The target is profilin from the tardigrade group Parachela, a small protein of a family known for binding actin monomers. Its site combines a helix with the neighboring strands and loops, offering both nonpolar patches and charged side chains. The binder was a helical minibinder of 76 residues. Every structure and binding effect described here was computed, and none was measured.

Target sequence: MSWQDYVNNNLLGTGTCTGAAIAGHDGNIWAEGGDIAGRVTQAELTKISNAFNDPSGFQADGVRIGGDRYIYLTSDGTVMRIKKGAGGAIIVKTGQAIILATYNDTIQPGQCSVVVEKLGDYLKSVGY

Starting binder: SSEELEELRRELERLRRLREAMMALLFNIFIDLAARAIERGDPEGLRRATRAFQKFTRATDREFEEAEREVERRLQ

At the outset, the binder's first helix laid F27 among target R81, I90, P109, G110 and S113. Nearby, binder A24 and N28 met target G110, binder F30 and I31 touched target L73, T74 and P109, and binder E20 paired with target K118. From the second helix, F53 and Q54 reached target T74. Each step was compared with the current lead, initially this design.

The first step, I38E+F53D, had a strongly negative predicted effect, and no reliable complex emerged. Binder I38 had touched target I71, while F53 had lain against target T74 and R81. Both swaps put a charge in place of a nonpolar surface, and the possible attraction of aspartate to R81 apparently could not compensate.

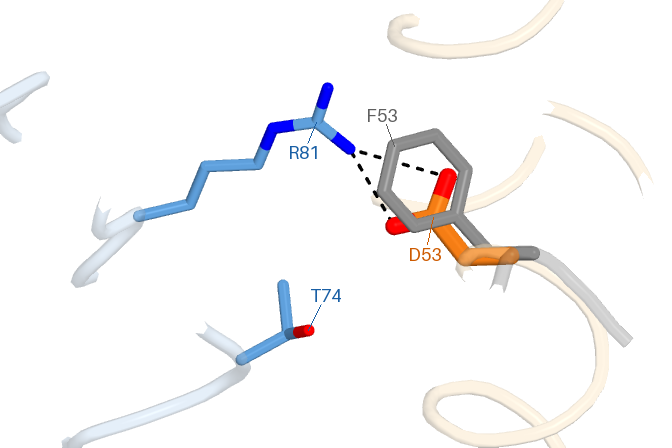
Binder F53D near target T74 and R81, with the old side chain gray, the new one orange and target residues blue, as in all close-ups. Throughout, dashed lines are the polar contacts of just the one model drawn; the discussion ignores those that don't recur across predictions.

For F27Y+Q54H, the predicted effect was negative. Tyrosine kept the phenylalanine's neighbors, and histidine still hydrogen-bonded to target T74. Binder A34 gained contact with target L73, but binder F53 lost T74. These modest shifts gave no clear explanation, although a hydroxyl can be costly to bury without a partner.

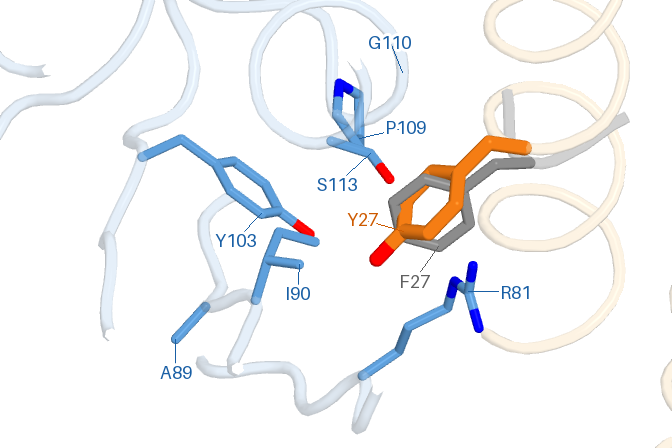
Binder F27Y among target R81, I90, Y103, P109, G110 and S113.

E20Y+F27A+F53E came next, with a large negative predicted effect and no dependable binding mode. The swaps removed the acid that paired with target K118 and both rings flanking target R81. Alanine leaves most of a ring's space empty, so lost packing was a likely contributor.

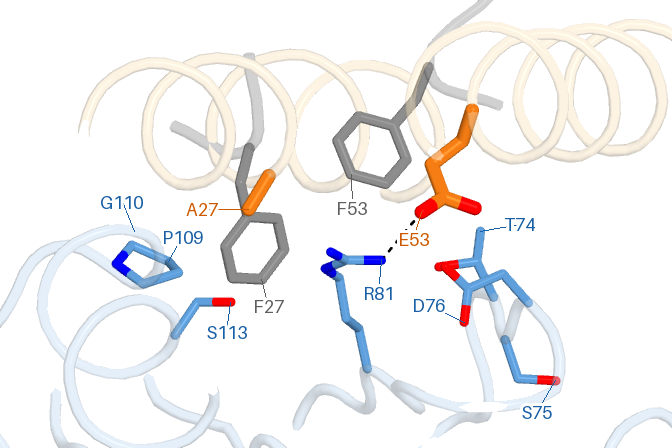
Binder F27A and F53E near target T74, R81, P109, G110 and S113.

With F27K+Q54F, the predicted effect was again sharply negative. The binder adopted a different pose, in which neither new residue held a lasting contact. Lysine probably suited a partly nonpolar hollow beside positively charged target R81 poorly, and phenylalanine could not replace the hydrogen bond to target T74.

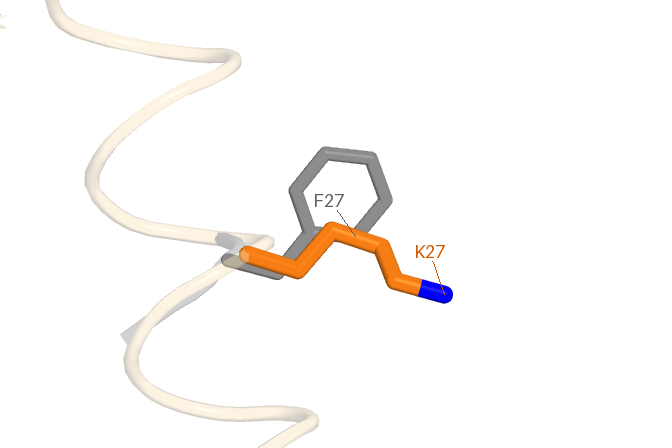
Binder F27K, with the old and new binders superimposed.

I31V+A34V+Q54R had a positive predicted effect and became the current lead. The smaller V31 still touched target P109, while V34 reached target K83, which alanine had not. Binder R54 kept the hydrogen bond to target T74 and added one to the backbone of target S75. Binder I38 lost target I71. Better packing and the longer reach of arginine were both plausible sources of the gain.

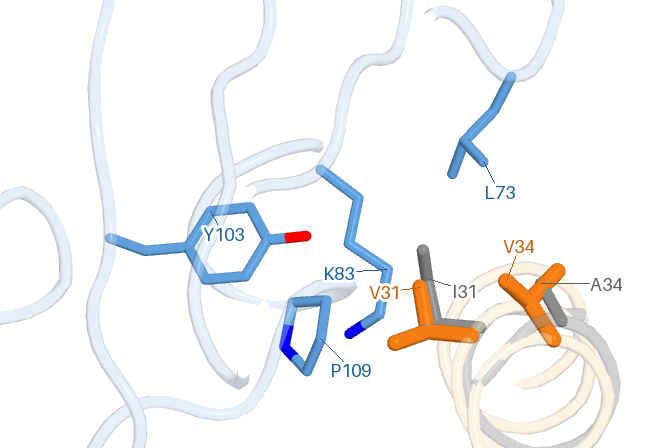
Binder I31V and A34V near target L73, K83, Y103 and P109.

The predicted effect of F30L+F53L was strongly negative, leaving the complex without a trustworthy pose. Binder F30 had covered target L73 and T74, and binder F53 had covered T74 and R81. Leucine is also hydrophobic, which suggested that this strand surface needed the size or flatness of at least one of the rings.

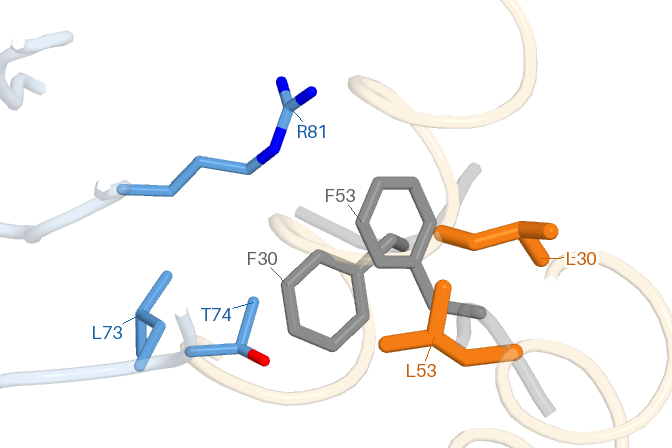
Binder F30L and F53L overlaid on the earlier pose, beside target L73, T74 and R81.

E20D+F53A likewise had a large negative predicted effect, with no credible placement on the target. Aspartate kept the charge that had paired with target K118, though on a shorter arm, whereas alanine removed the ring lying over target T74 and R81. The lost ring seemed the more disruptive change, but it was not tested alone.

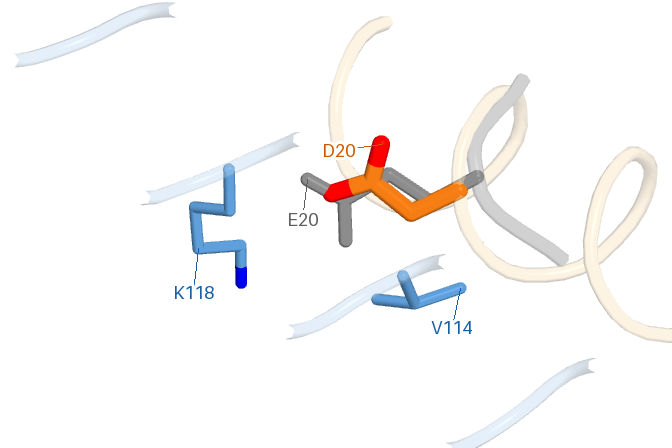
Binder E20D overlaid on the earlier pose, near target V114 and K118.

A negative predicted effect followed F27Y+V34A. Tyrosine again occupied the phenylalanine's hollow, and binder F53 again lost target T74. Alanine gave up the valine's contact with target K83 and only grazed target L73. Binder V31 and A35 picked up K83 and binder I38 regained target I71, evidently without making up the difference.

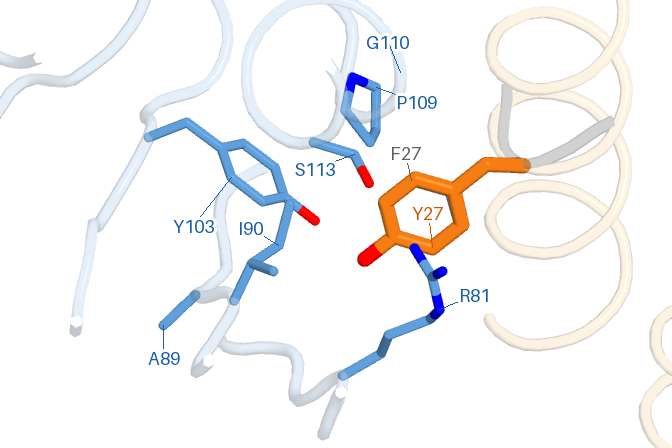
Binder F27Y with target R81, A89, I90, Y103, P109, G110 and S113.

For A35D+T57Y, the predicted effect was positive, and both swaps joined the current lead. Binder A35 had merely brushed target K83, but aspartate formed a salt bridge with it. Binder T57 had made no persistent contact, whereas tyrosine leaned against target R81 and hydrogen-bonded to it and to target E117. The likely advantage was that underused positions gained partners without sacrificing established ones.

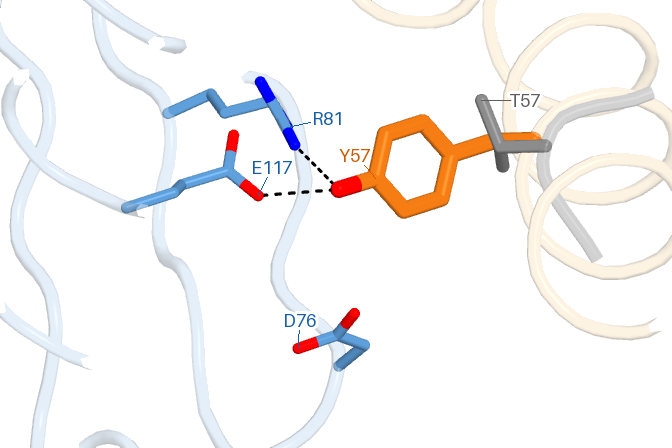
Binder T57Y near target D76, R81 and E117.

A24P+V31F had a strongly negative predicted effect, and the model could not place the binder with confidence. The original residues had sat against target G110 and P109. Proline interrupts a helix's backbone hydrogen bonds, and phenylalanine may have been too bulky where isoleucine and valine had fitted. Either could have spoiled the fit.

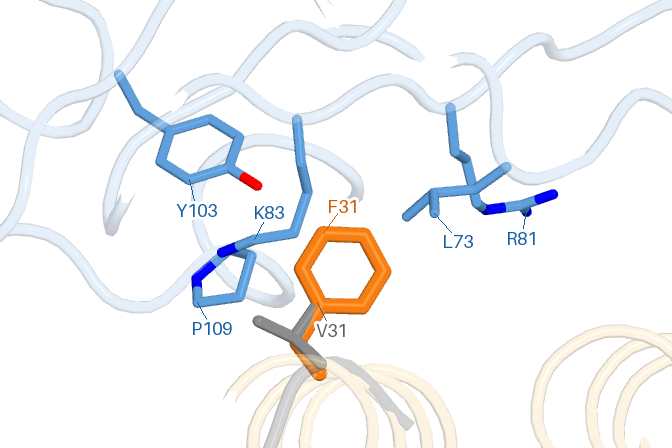
Binder V31F near target L73, R81, K83, Y103 and P109.

The predicted effect of E20D+N28T+R54E was negative. Aspartate retained the salt bridge to target K118, and threonine kept the hydrogen bond to the target G110 backbone while touching P109. Glutamate still bonded to target T74 but lost the S75 backbone. It also brought negative charge toward target D76, a possible penalty in an otherwise well-preserved interface.

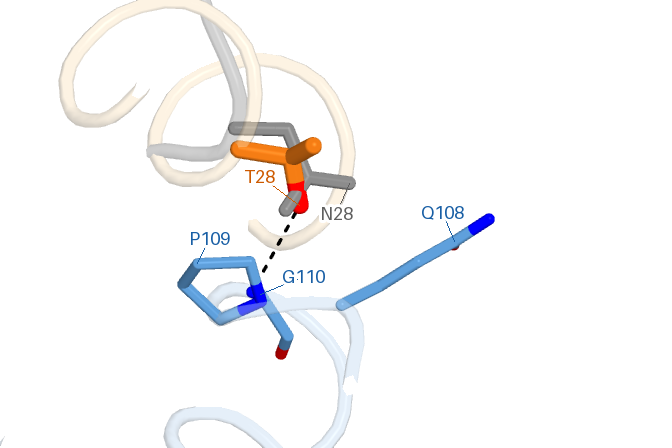
Binder N28T beside target Q108, P109 and G110.

N28S+D35Q also came out negative in its predicted effect. Serine kept the bond to the target G110 backbone and added one to target Q108, while binder I38 gained target K83. Glutamine, however, replaced the salt bridge to K83 with a neutral hydrogen bond. The charge pairing may have been worth more than the added contacts.

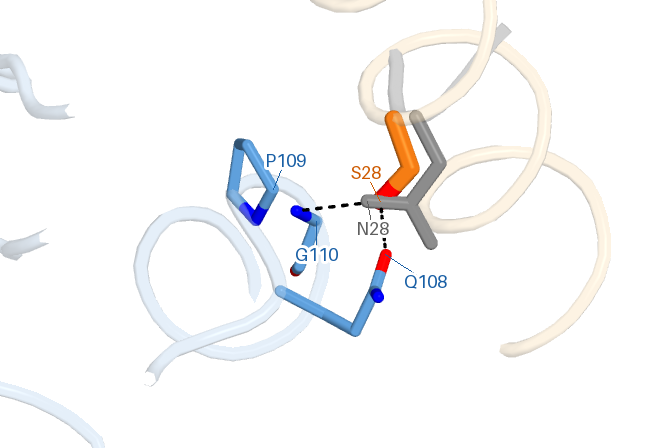
Binder N28S beside target Q108, P109 and G110.

With A24Y+F27L+R54N, the predicted effect was heavily negative. Tyrosine spread over target G110, Q111 and V114 and hydrogen-bonded to Q108. Leucine, though, kept only target P109 and G110, abandoning R81, I90 and S113. Asparagine held target T74 without S75, and binder V31 took over target K83 from V34. New surface contacts apparently could not offset a poorly filled hollow.

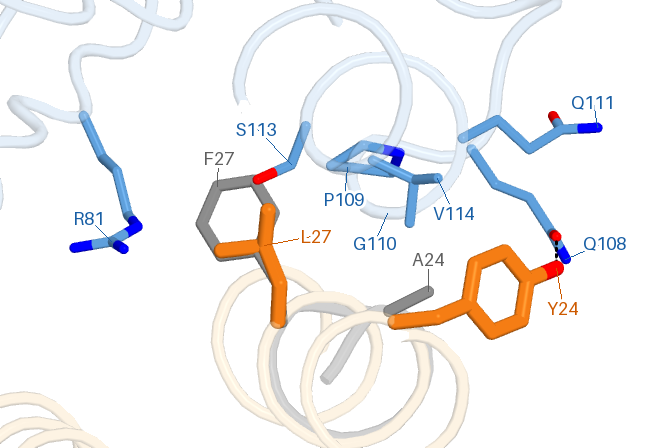
Binder A24Y and F27L near target R81, Q108, P109, G110, Q111, S113 and V114.

M23R+A24G had a positive predicted effect and was carried into the current lead. Methionine had no stable partner, whereas arginine lay along target E117 and formed salt bridges with it and target D121. Glycine only skimmed target G110 and V114, and binder Y57 lost target R81. The new charge pairing was the most visible explanation, though glycine might also have eased the approach of the helices.

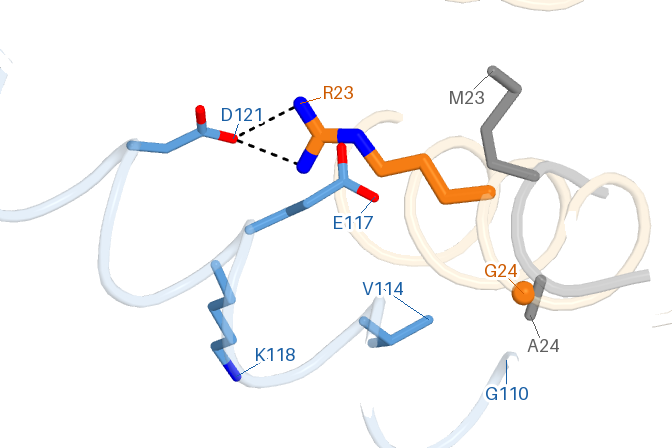
Binder M23R and A24G near target G110, V114, E117, K118 and D121.

For F27E+D35Y, the predicted effect was strongly negative, and no convincing complex formed. Glutamate put a charge where the ring had met target I90 and P109, while tyrosine removed the acid paired with target K83. Having target R81 nearby was apparently not enough to make an acid welcome in the hollow.

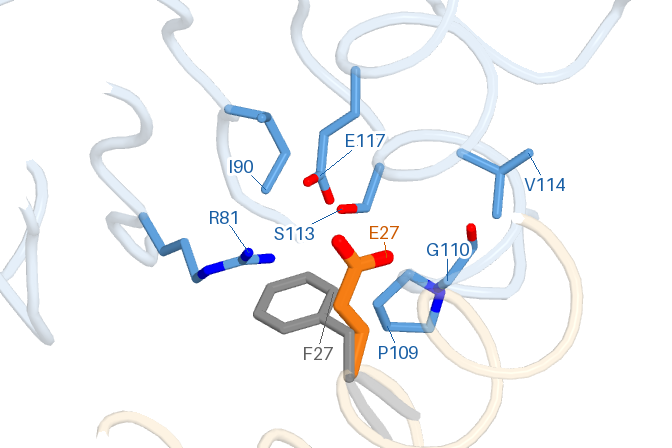
Binder F27E overlaid on the earlier pose, among target R81, I90, P109, G110 and S113.

R23K+F27Y+F30L gave a negative predicted effect. Lysine paired with target E117 but not D121, tyrosine lost target S113, and leucine released target L73 while scarcely reaching T74. Binder Y57 recovered target R81, but binder E20 lay less closely against target K118. Each swap was chemically conservative, yet each surrendered part of the interface.

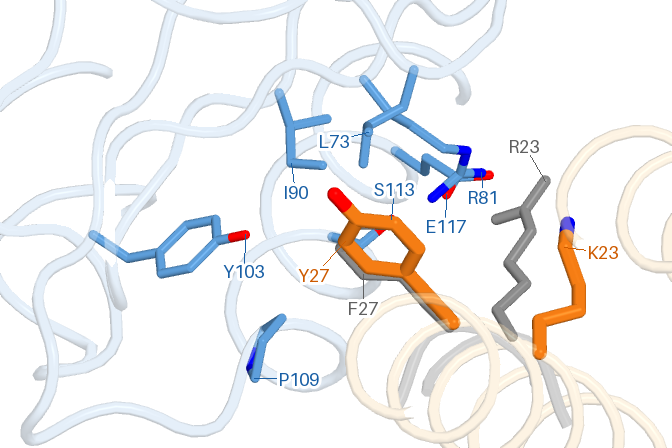
Binder R23K and F27Y near target R81, I90, P109, S113 and E117.

The predicted effect of E20Q+R54N was roughly neutral, so the current lead stayed. Glutamine still touched target V114 but lost K118 and its salt bridge. Asparagine preserved the hydrogen bond to target T74 with less packing. Unless the swaps offset each other, neither that salt bridge nor the arginine was essential in this design.

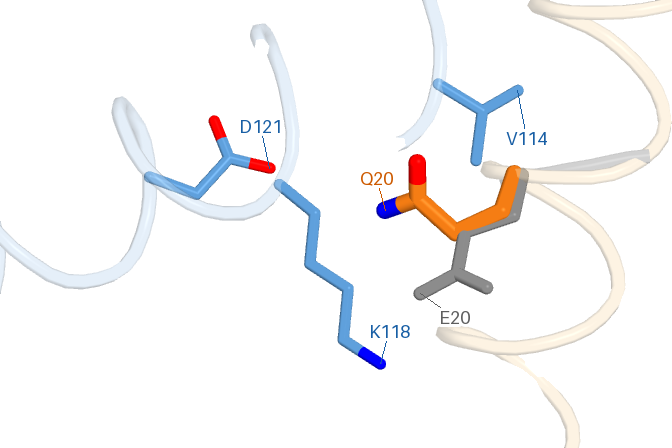
Binder E20Q near target V114, K118 and D121.

N28H+R54Y had a large negative predicted effect. Histidine lost the hydrogen bond to the target G110 backbone and only brushed P109 and G110. Tyrosine rested against target D76 instead of bonding to T74. These rigid rings seemed unable to position their polar groups as the earlier side chains had.

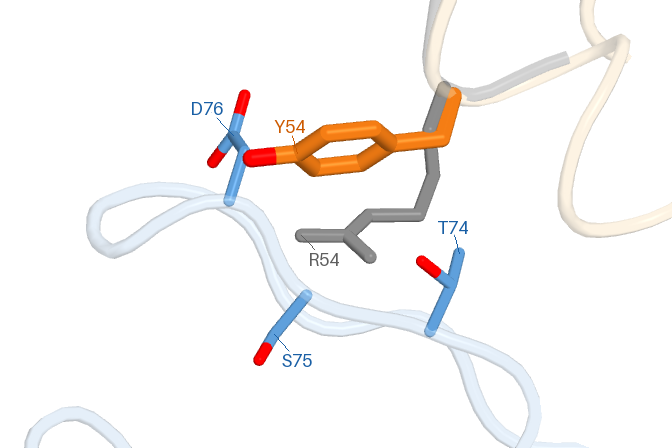
Binder R54Y near target T74, S75 and D76.

With R23K+N28T, the predicted effect was negative. Threonine kept the target G110 bond and touched P109, while lysine again held target E117 alone. Binder Y57 regained target R81, but binder F30 lost target T74 and binder E20 lost its packing against target K118. Arginine's broad charged tip may have spanned E117 and D121 better, although threonine could have shared the blame.

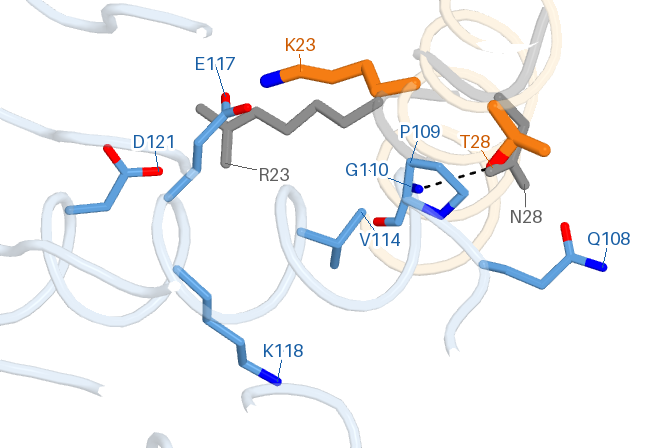
Binder R23K and N28T near target Q108, P109, G110, E117 and D121.

The best design overall therefore carried M23R+A24G+I31V+A34V+A35D+Q54R+T57Y. Its predicted binding was far better than that of the start, and its interface was modelled with confidence.

Final binder: SSEELEELRRELERLRRLREAMRGLLFNIFVDLVDRAIERGDPEGLRRATRAFRKFYRATDREFEEAEREVERRLQ

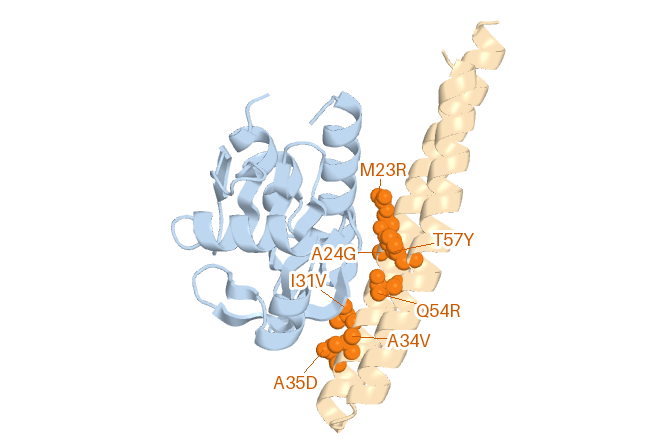
The final complex, with the target pale blue, the binder pale orange and the changed side chains as orange spheres.

For this target, the predictions favored an aromatic core: binder F27 in the hollow lined by target R81, I90 and P109, with binder F30 and F53 over the strand around target T74. Around it, they favored a small residue at binder position 24, compact nonpolar side chains at 31 and 34, and asparagine at 28 bonding to the target G110 backbone. At the rim, the preferred pairings were binder R23 with target E117 and D121, binder D35 with target K83, and binder Y57 with target E117. Binder position 54 suited a polar side chain reaching target T74, while the charge at 20 appeared dispensable.

Because swaps always came in groups, these preferences remained inferences. The predictions argued against shrinking or charging the core rings, adding a hydroxyl to binder F27, putting proline in the first helix, or placing rings at binder positions 28, 31 and 54.